# Substitutions in a minibinder against a C_GCAxxG_C_C family protein

The target is a C_GCAxxG_C_C family protein from Bacteroidota.

Target sequence: MKKSEKVLTYFNNSFNCAQSVFTTFGPELGLNEDECLKIACAFGAGMGKQQHVCGAVSGALMVLGAKFGKTLHEDESKKEFTYKKTEEFLHEFESQNGSIHCFELLHCLNMNIEQDEIKIHEQGLYETVCEKAIKGAVEITERLISKE

Starting minibinder: GRRRRRRRRRRRRRLIRAKLRYVKRLLKKAKEIVKNADKDVKELAEFQLKVMERYAELMEEAAEEGDDSRALKYFNKAEKFYRLIVRAFKDSQ

Predicted complex (target, then binder):
Amino acid sequence: MKKSEKVLTYFNNSFNCAQSVFTTFGPELGLNEDECLKIACAFGAGMGKQQHVCGAVSGALMVLGAKFGKTLHEDESKKEFTYKKTEEFLHEFESQNGSIHCFELLHCLNMNIEQDEIKIHEQGLYETVCEKAIKGAVEITERLISKE
Amino acid sequence: GRRRRRRRRRRRRRLIRAKLRYVKRLLKKAKEIVKNADKDVKELAEFQLKVMERYAELMEEAAEEGDDSRALKYFNKAEKFYRLIVRAFKDSQ
């Protein structure tokens, strides 16, 4: 199954963008699926519905950390490498989507205000914008972790 | 004192109104840039313009409420999106 298809199996099963992106890769990197879902959960809706950093971005960064991150007794170069991959991801994601922020991606509609949330649903932004974002995040992430 | 604070508040409100007029001028320029954008960048440019317009609206609302801090935050965001629109145009040339 392609990663872009696997991510939608989570997203369409009531998991948020961060859970979907991180958990698509996490088990293949040796992480427990249930723990991936739990860890990523707080990052959905731009960090607990605050509409800050997009959950697709946060989830992808968790994948980069799981793949490249510096751990105990490792050199600082591992941390620097992870930062470089993060910069590459953020640049590519922003170039494709126009922003890394949930609020902006949802056309500056506030999901915590009823009138705006109705507009988000009426315009189908969760299905169009967020699905595009999570698929794009998966594609960028796959390229970044495959090169190494 | 009170007179000094009132005079400072009046100057700040004048500054915010001036910045709002400036952002509206940038918005007119941005609309022309997007109208003439190449097909390959037009969708992204239209998104960036929509976000810029939204931040300009939010700035005006914050200014009307007297919330100068939020108004300046939204001004900076609108200006950032103007620069993104201009950058996309230059890169497509």
């Amino acid at each position: 199954m392609k990663k872009s298809e696997k991510v939608l199996t989570y997203f369409n099963n009531s998991f948020n963008c961060a859970q979907s992106v991180f958990t698509t890769f996490g088990p293949e990197l040796g992480l427990n699926e249930d723990e991936c879902l739990k860890i990523a959960c707080a990052f959905g809706a731009g960090m607990g519905k605050q509409q800050h950093v997009c959950g697709a971005v946060s989830g992808a960064l968790m994948v980069l950390g799981a793949k490249f991150g510096k751990t105990l007794h490792e050199d600082e170069s591992k941390k620097e490498f992870t930062y470089k991959k993060t910069e590459e991801f953020l640049h590519e994601f922003e170039s494709q989507n126009g922003s890394i922020h949930c609020f902006e991606l949802l056309h500056c509609l506030n999901m915590n205000i009823e009138q705006d949330e109705i507009k988000i649903h009426e315009q189908g932004l969760y299905e169009t914008v967020c699905e595009k974002a999570i698929k794009g995040a998966v594609e960028i992430t796959e390229r970044l972790i495959s090169k190494e | 004192g009170r007179r000094r604070r009132r005079r400072r508040r009046r100057r700040r409100r004048r500054l915010i109104r001036a910045k709002l007029r400036y952002v509206k001028r940038l918005l007119k320029k941005a609309k022309e840039i997007v109208k003439n954008a190449d097909k390959d960048v037009k969708e992204l440019a239209e998104f960036q313009l929509k976000v810029m317009e939204r931040y300009a609206e939010l700035m005006e609302e914050a200014a009307e409420e007297g919330d100068d801090s939020r108004a300046l935050k939204y001004f900076n965001k609108a200006e950032k999106f103007y620069r993104l629109i201009v950058r996309a145009f230059k890169d497509s040339q």

Every structure and effect described here is computed, and none comes from a binding measurement.

Round 1. The substitution is Y to K at position 55, in helix 2 of the binder. Y55 lies against target F103, E104 and C108 and hydrogen-bonds to E104. The variant is predicted to bind far worse than the starting baseline, with no reliable placement on the target. Lysine could pair with E104, but its thin chain probably cannot replace the ring's broad surface.

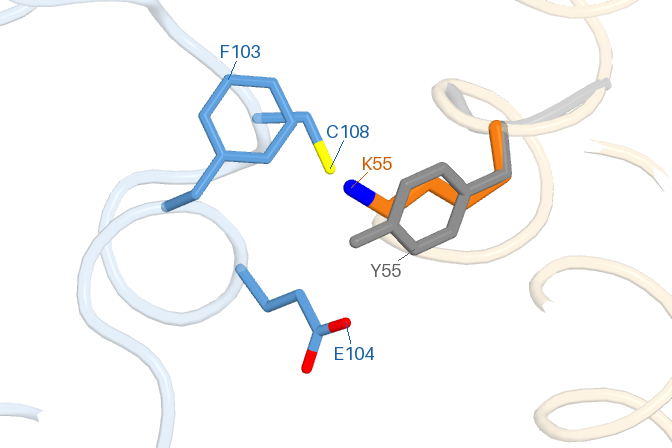
Y to K at position 55, overlaid on the earlier pose, with the old side chain gray, the new one orange and target F103, E104 and C108 blue. Only one of the repeated predictions is pictured each time, with dashes for its possible hydrogen bonds; only those that persist from model to model count as bonds in the text.

Round 2. Next is L to I at position 58, where the helix 2 leucine touches target F103. Predicted binding is weaker, and the pose becomes uncertain. Isoleucine is just as hydrophobic but branches closer to the backbone, which may hinder its reach toward F103.

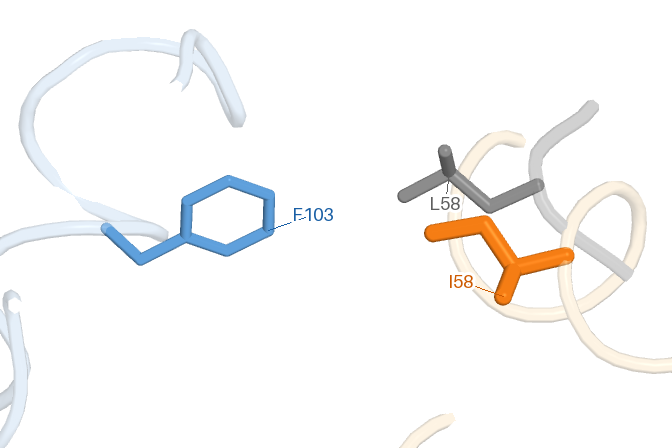
L to I at position 58, beside target F103.

Round 3. E to Q at position 43 removes a charge from a helix 2 residue that only grazes target K132. Predicted binding is essentially unchanged, and the baseline stays. Q43 forms no lasting contact, suggesting that any attraction between E43 and K132 contributes little.

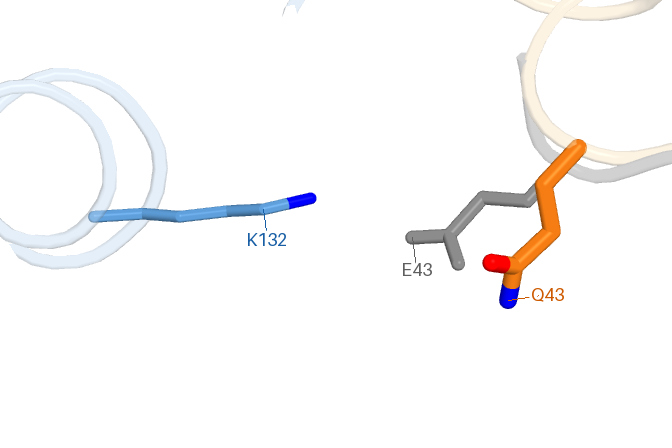
E to Q at position 43, near target K132.

Round 4. F to Y at position 47 adds a hydroxyl to a helix 2 ring that rests against target G98, S99, E104, L105 and H107. This is predicted to destabilize the complex greatly. No dependable pose emerges, perhaps because the hydroxyl is hard to accommodate in such close surroundings.

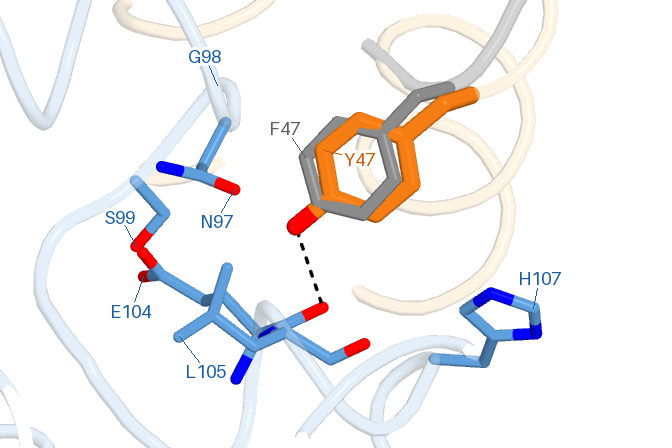
F to Y at position 47, with target N97, G98, S99, E104, L105 and H107.

Round 5. Three substitutions come together in helix 2: F to M at position 47, R to K at position 54 and L to F at position 58. F47 and L58 make the contacts described above, while R54 touches target C108 and hydrogen-bonds to its backbone. The variant is predicted to bind about as well as the baseline and is not kept.

M47 retains only G98 and L105, K54 touches C108 without the hydrogen bond, and F58 still meets F103. Binder Y55 loses F103 and C108, but binder L44, Q48 and V51 gain contacts with target N97, G98 and C108, respectively. Gains may offset losses, though the individual effects cannot be separated.

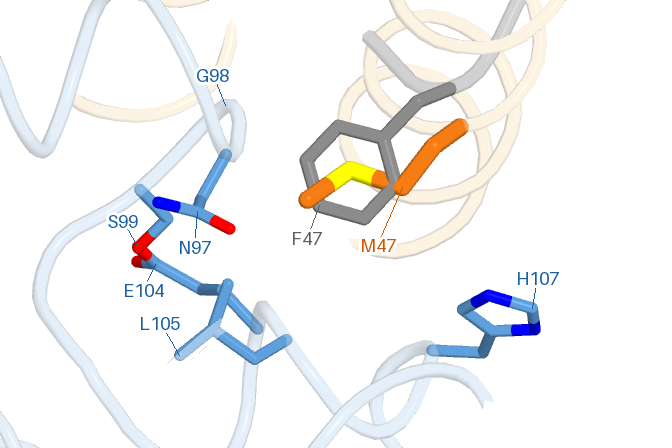
F to M at position 47, with target residues including G98 and L105.

Round 6. In helix 3, L to K at position 84 replaces a residue that just brushes target E94. The change is predicted to stabilize the complex, and the variant becomes the baseline. K84 forms a salt bridge with E94 and a hydrogen bond to the backbone of target G98. These bonds, which leucine's side chain cannot make, apparently outweigh the loss of the salt bridge between binder K77 and target E104.

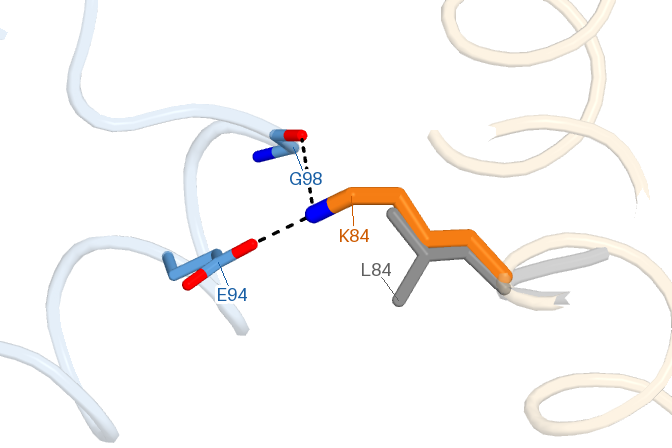
L to K at position 84, with target E94 and G98.

Round 7. F to D at position 47 puts a small acid in place of the ring lying against target G98, S99, E104, L105 and H107. Predicted binding is much weaker, and the binder finds no convincing position. Aspartate likely leaves space unfilled while bringing negative charge near E104.

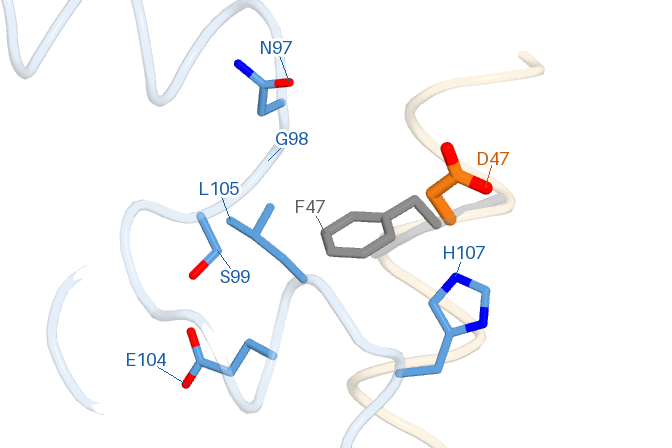
F to D at position 47, overlaid on the earlier pose, with target residues including G98, E104, L105 and H107.

Round 8. Y to N at position 55 replaces the residue that spans target F103, E104 and C108. The variant is predicted to bind far worse, and its placement is unresolved. Asparagine can donate hydrogen bonds but is short; together with the lysine result, this suggests that a polar partner for E104 is insufficient without the ring.

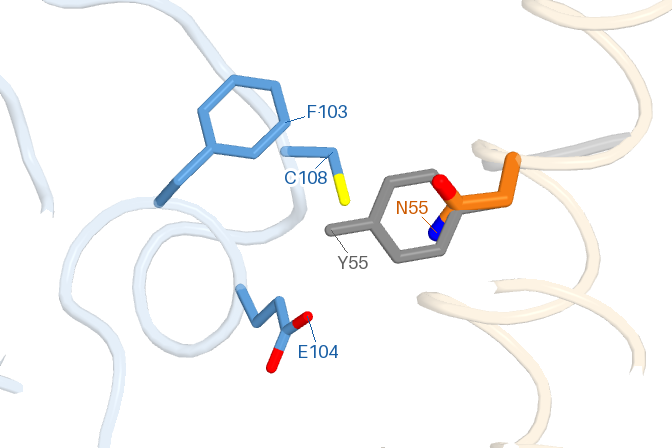
Y to N at position 55, overlaid on the earlier pose, with target F103, E104 and C108.

Round 9. This round combines R to Y at position 5 in helix 1 with Q to L at position 48 and M to I at position 59 in helix 2. None of the old residues consistently touches the target. Predicted binding is stronger, and all three substitutions enter the baseline.

L48 now lies against target G98, while Y5 and I59 stay out of contact. The salt bridge from binder K77 to target E104 returns, and binder F47 loses S99. Leucine plausibly suits the exposed backbone of a glycine, but the gain cannot be assigned to any one substitution.

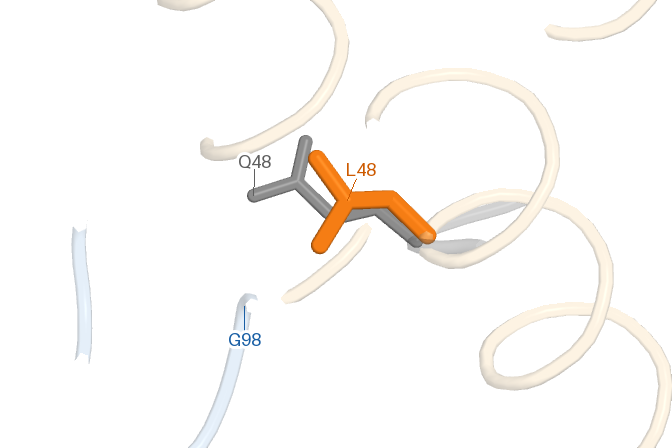
Q to L at position 48, beside target G98.

Round 10. K to I at position 50 changes a helix 2 residue that leans on target H107. The variant is predicted to bind better and takes over as the baseline. I50 touches the same histidine, so the contacts alone do not explain the gain. A compact nonpolar group may suit the ring better than a flexible, charged one.

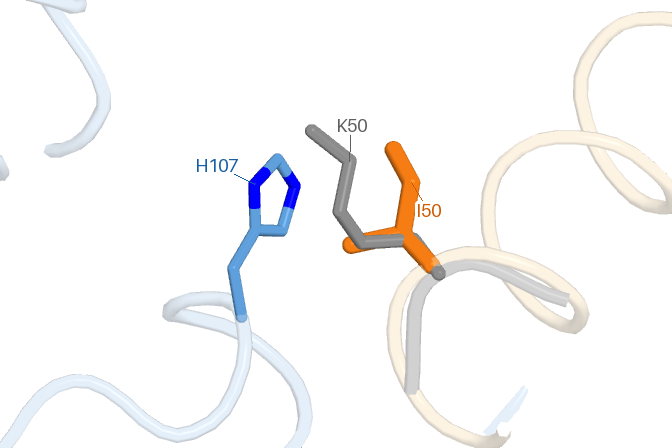
K to I at position 50, beside target H107.

Round 11. F to Y at position 47 is tested on the current baseline, where F47 contacts target N97, G98, E104, L105 and H107. Predicted binding is weaker, though the drop is smaller than in round 4. Y47 hydrogen-bonds to the backbones of E104 and L105 and loses N97. The new bonds may not repay the cost of stripping water from the hydroxyl and repositioning the ring.

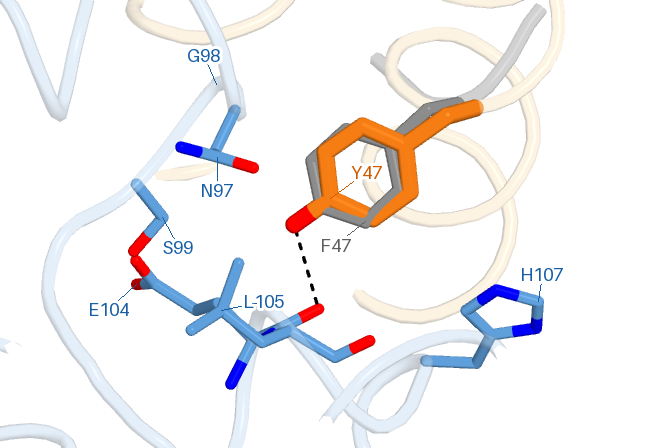
F to Y at position 47, with target residues including N97, E104 and L105.

Round 12. Y to E at position 22 alters a helix 1 residue with no regular target partner. The predicted stability of the complex stays about level, and the baseline is retained. E22 has no partner either, which probably explains why so different a side chain is tolerated.

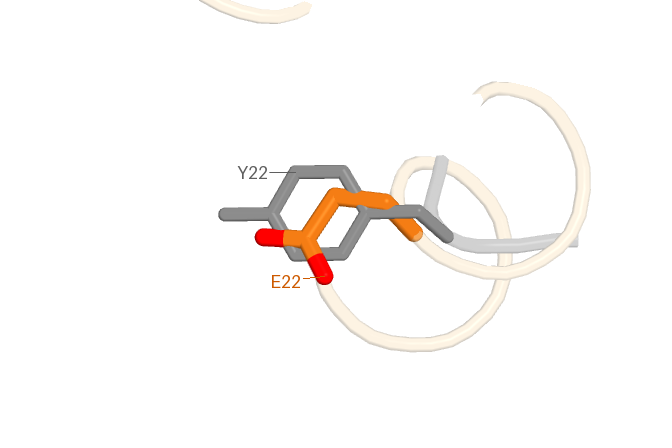
Y to E at position 22, with no target residue near enough to draw.

Round 13. F to L at position 47 swaps the ring touching target N97, G98, E104, L105 and H107 for a smaller, branched group. The substitution is predicted to destabilize the complex severely. L47 only skims N97 and K132. Hydrophobicity alone therefore seems insufficient, and leucine may lack the reach of phenylalanine or the flexible methionine of round 5.

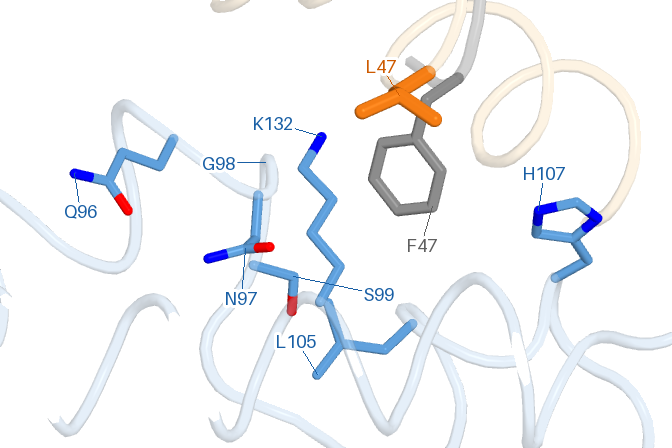
F to L at position 47, with target residues including N97, L105, H107 and K132.

Round 14. Helix 2 receives L to K at position 48, V to I at position 51 and R to Q at position 54. The old residues touch target G98, E104 and C108, respectively, with R54 also bonded to the C108 backbone. This variant is predicted to bind much worse.

K48 leaves G98, Q54 touches C108 without the hydrogen bond, and binder K84 loses its bond to G98. I51 keeps E104 and adds H107 and C108. A looser hold on G98 or crowding by I51 could contribute, but neither is tested alone.

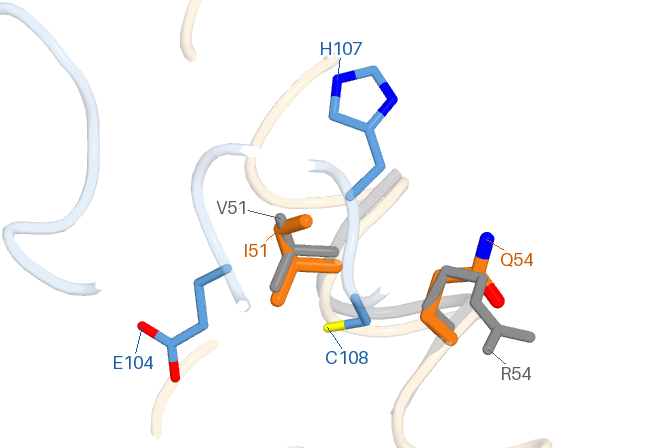
V to I at position 51 and R to Q at position 54, with target E104, H107 and C108.

Round 15. The substitutions are Y to E at position 22 in helix 1, D to P at position 38 in a loop and R to M at position 70 in helix 3. None of these sites holds a contact with the target. Predicted binding shows no clear change, so the baseline stands. The new residues also stay clear of the target, the likely reason for the neutral result.

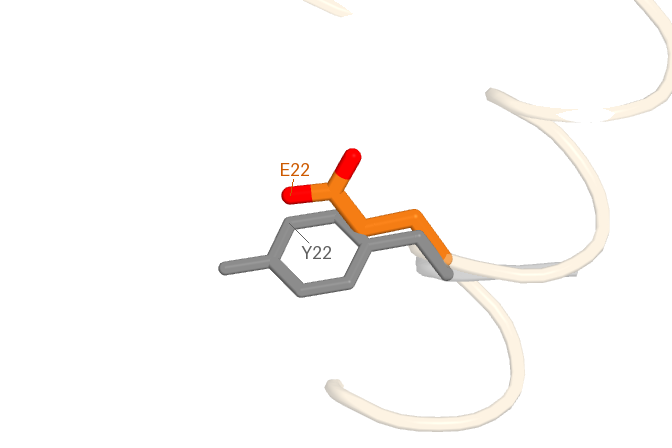
Y to E at position 22, with no target residue close enough to show.

Round 16. L to I at position 58 is applied to the current baseline, in which L58 still meets target F103. The variant is predicted to bind worse. I58 loses F103, and the salt bridge from binder K77 to target E104 disappears. Since phenylalanine preserves the F103 contact in round 5, reach and shape probably matter here.

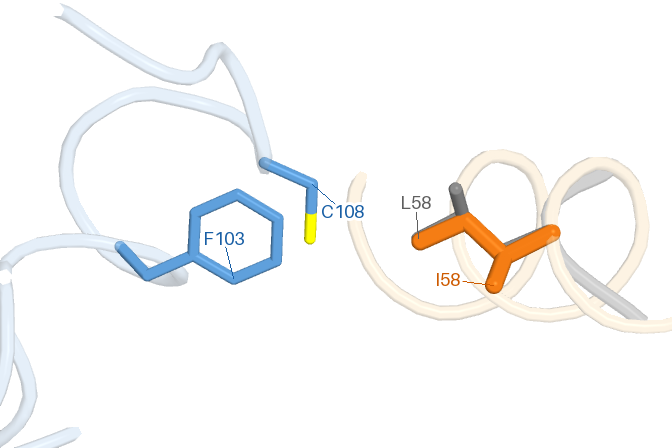
L to I at position 58, with target F103 and C108.

The best design is the baseline from round 10, which carries Y5, L48, I50, I59 and K84. It is predicted to bind far better than the starting design, with a confidently modelled interface.

Final sequence: GRRRYRRRRRRRRRLIRAKLRYVKRLLKKAKEIVKNADKDVKELAEFLLIVMERYAELIEEAAEEGDDSRALKYFNKAEKFYRKIVRAFKDSQ

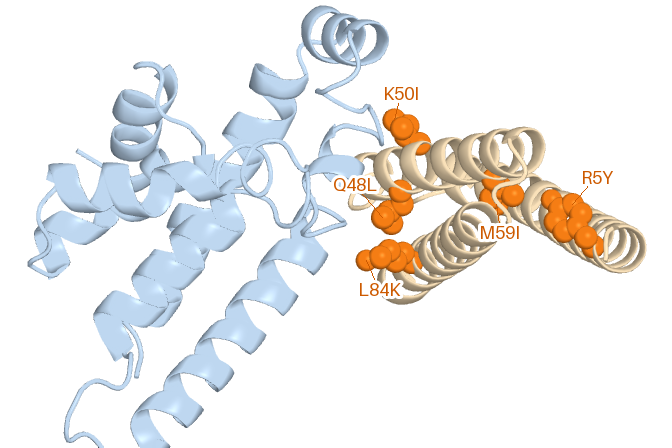
The final complex, with the target pale blue, the binder pale orange and side chains that differ from the start as orange spheres.

For this target, the predictions favor a largely nonpolar face on binder helix 2, centered on two aromatic rings. Position 47 prefers phenylalanine against target N97, G98, E104, L105 and H107. Position 55 prefers tyrosine, which covers F103 and C108 while hydrogen-bonding to E104. Around them, the favored residues are isoleucine at 50 against H107, leucine at 58 against F103 and, on less direct evidence, leucine at 48 against G98, valine at 51 against E104 and arginine at 54 bonded to the C108 backbone. On helix 3, lysine at 84 is favored for reaching E94 and G98, while K77 and F81, never varied, engage E104.

The predictions argue against tyrosine, leucine or aspartate at 47, lysine or asparagine at 55, isoleucine at 58, and the combination of K48, I51 and Q54. The changes tried at 22, 38, 43 and 70 offer no predicted advantage.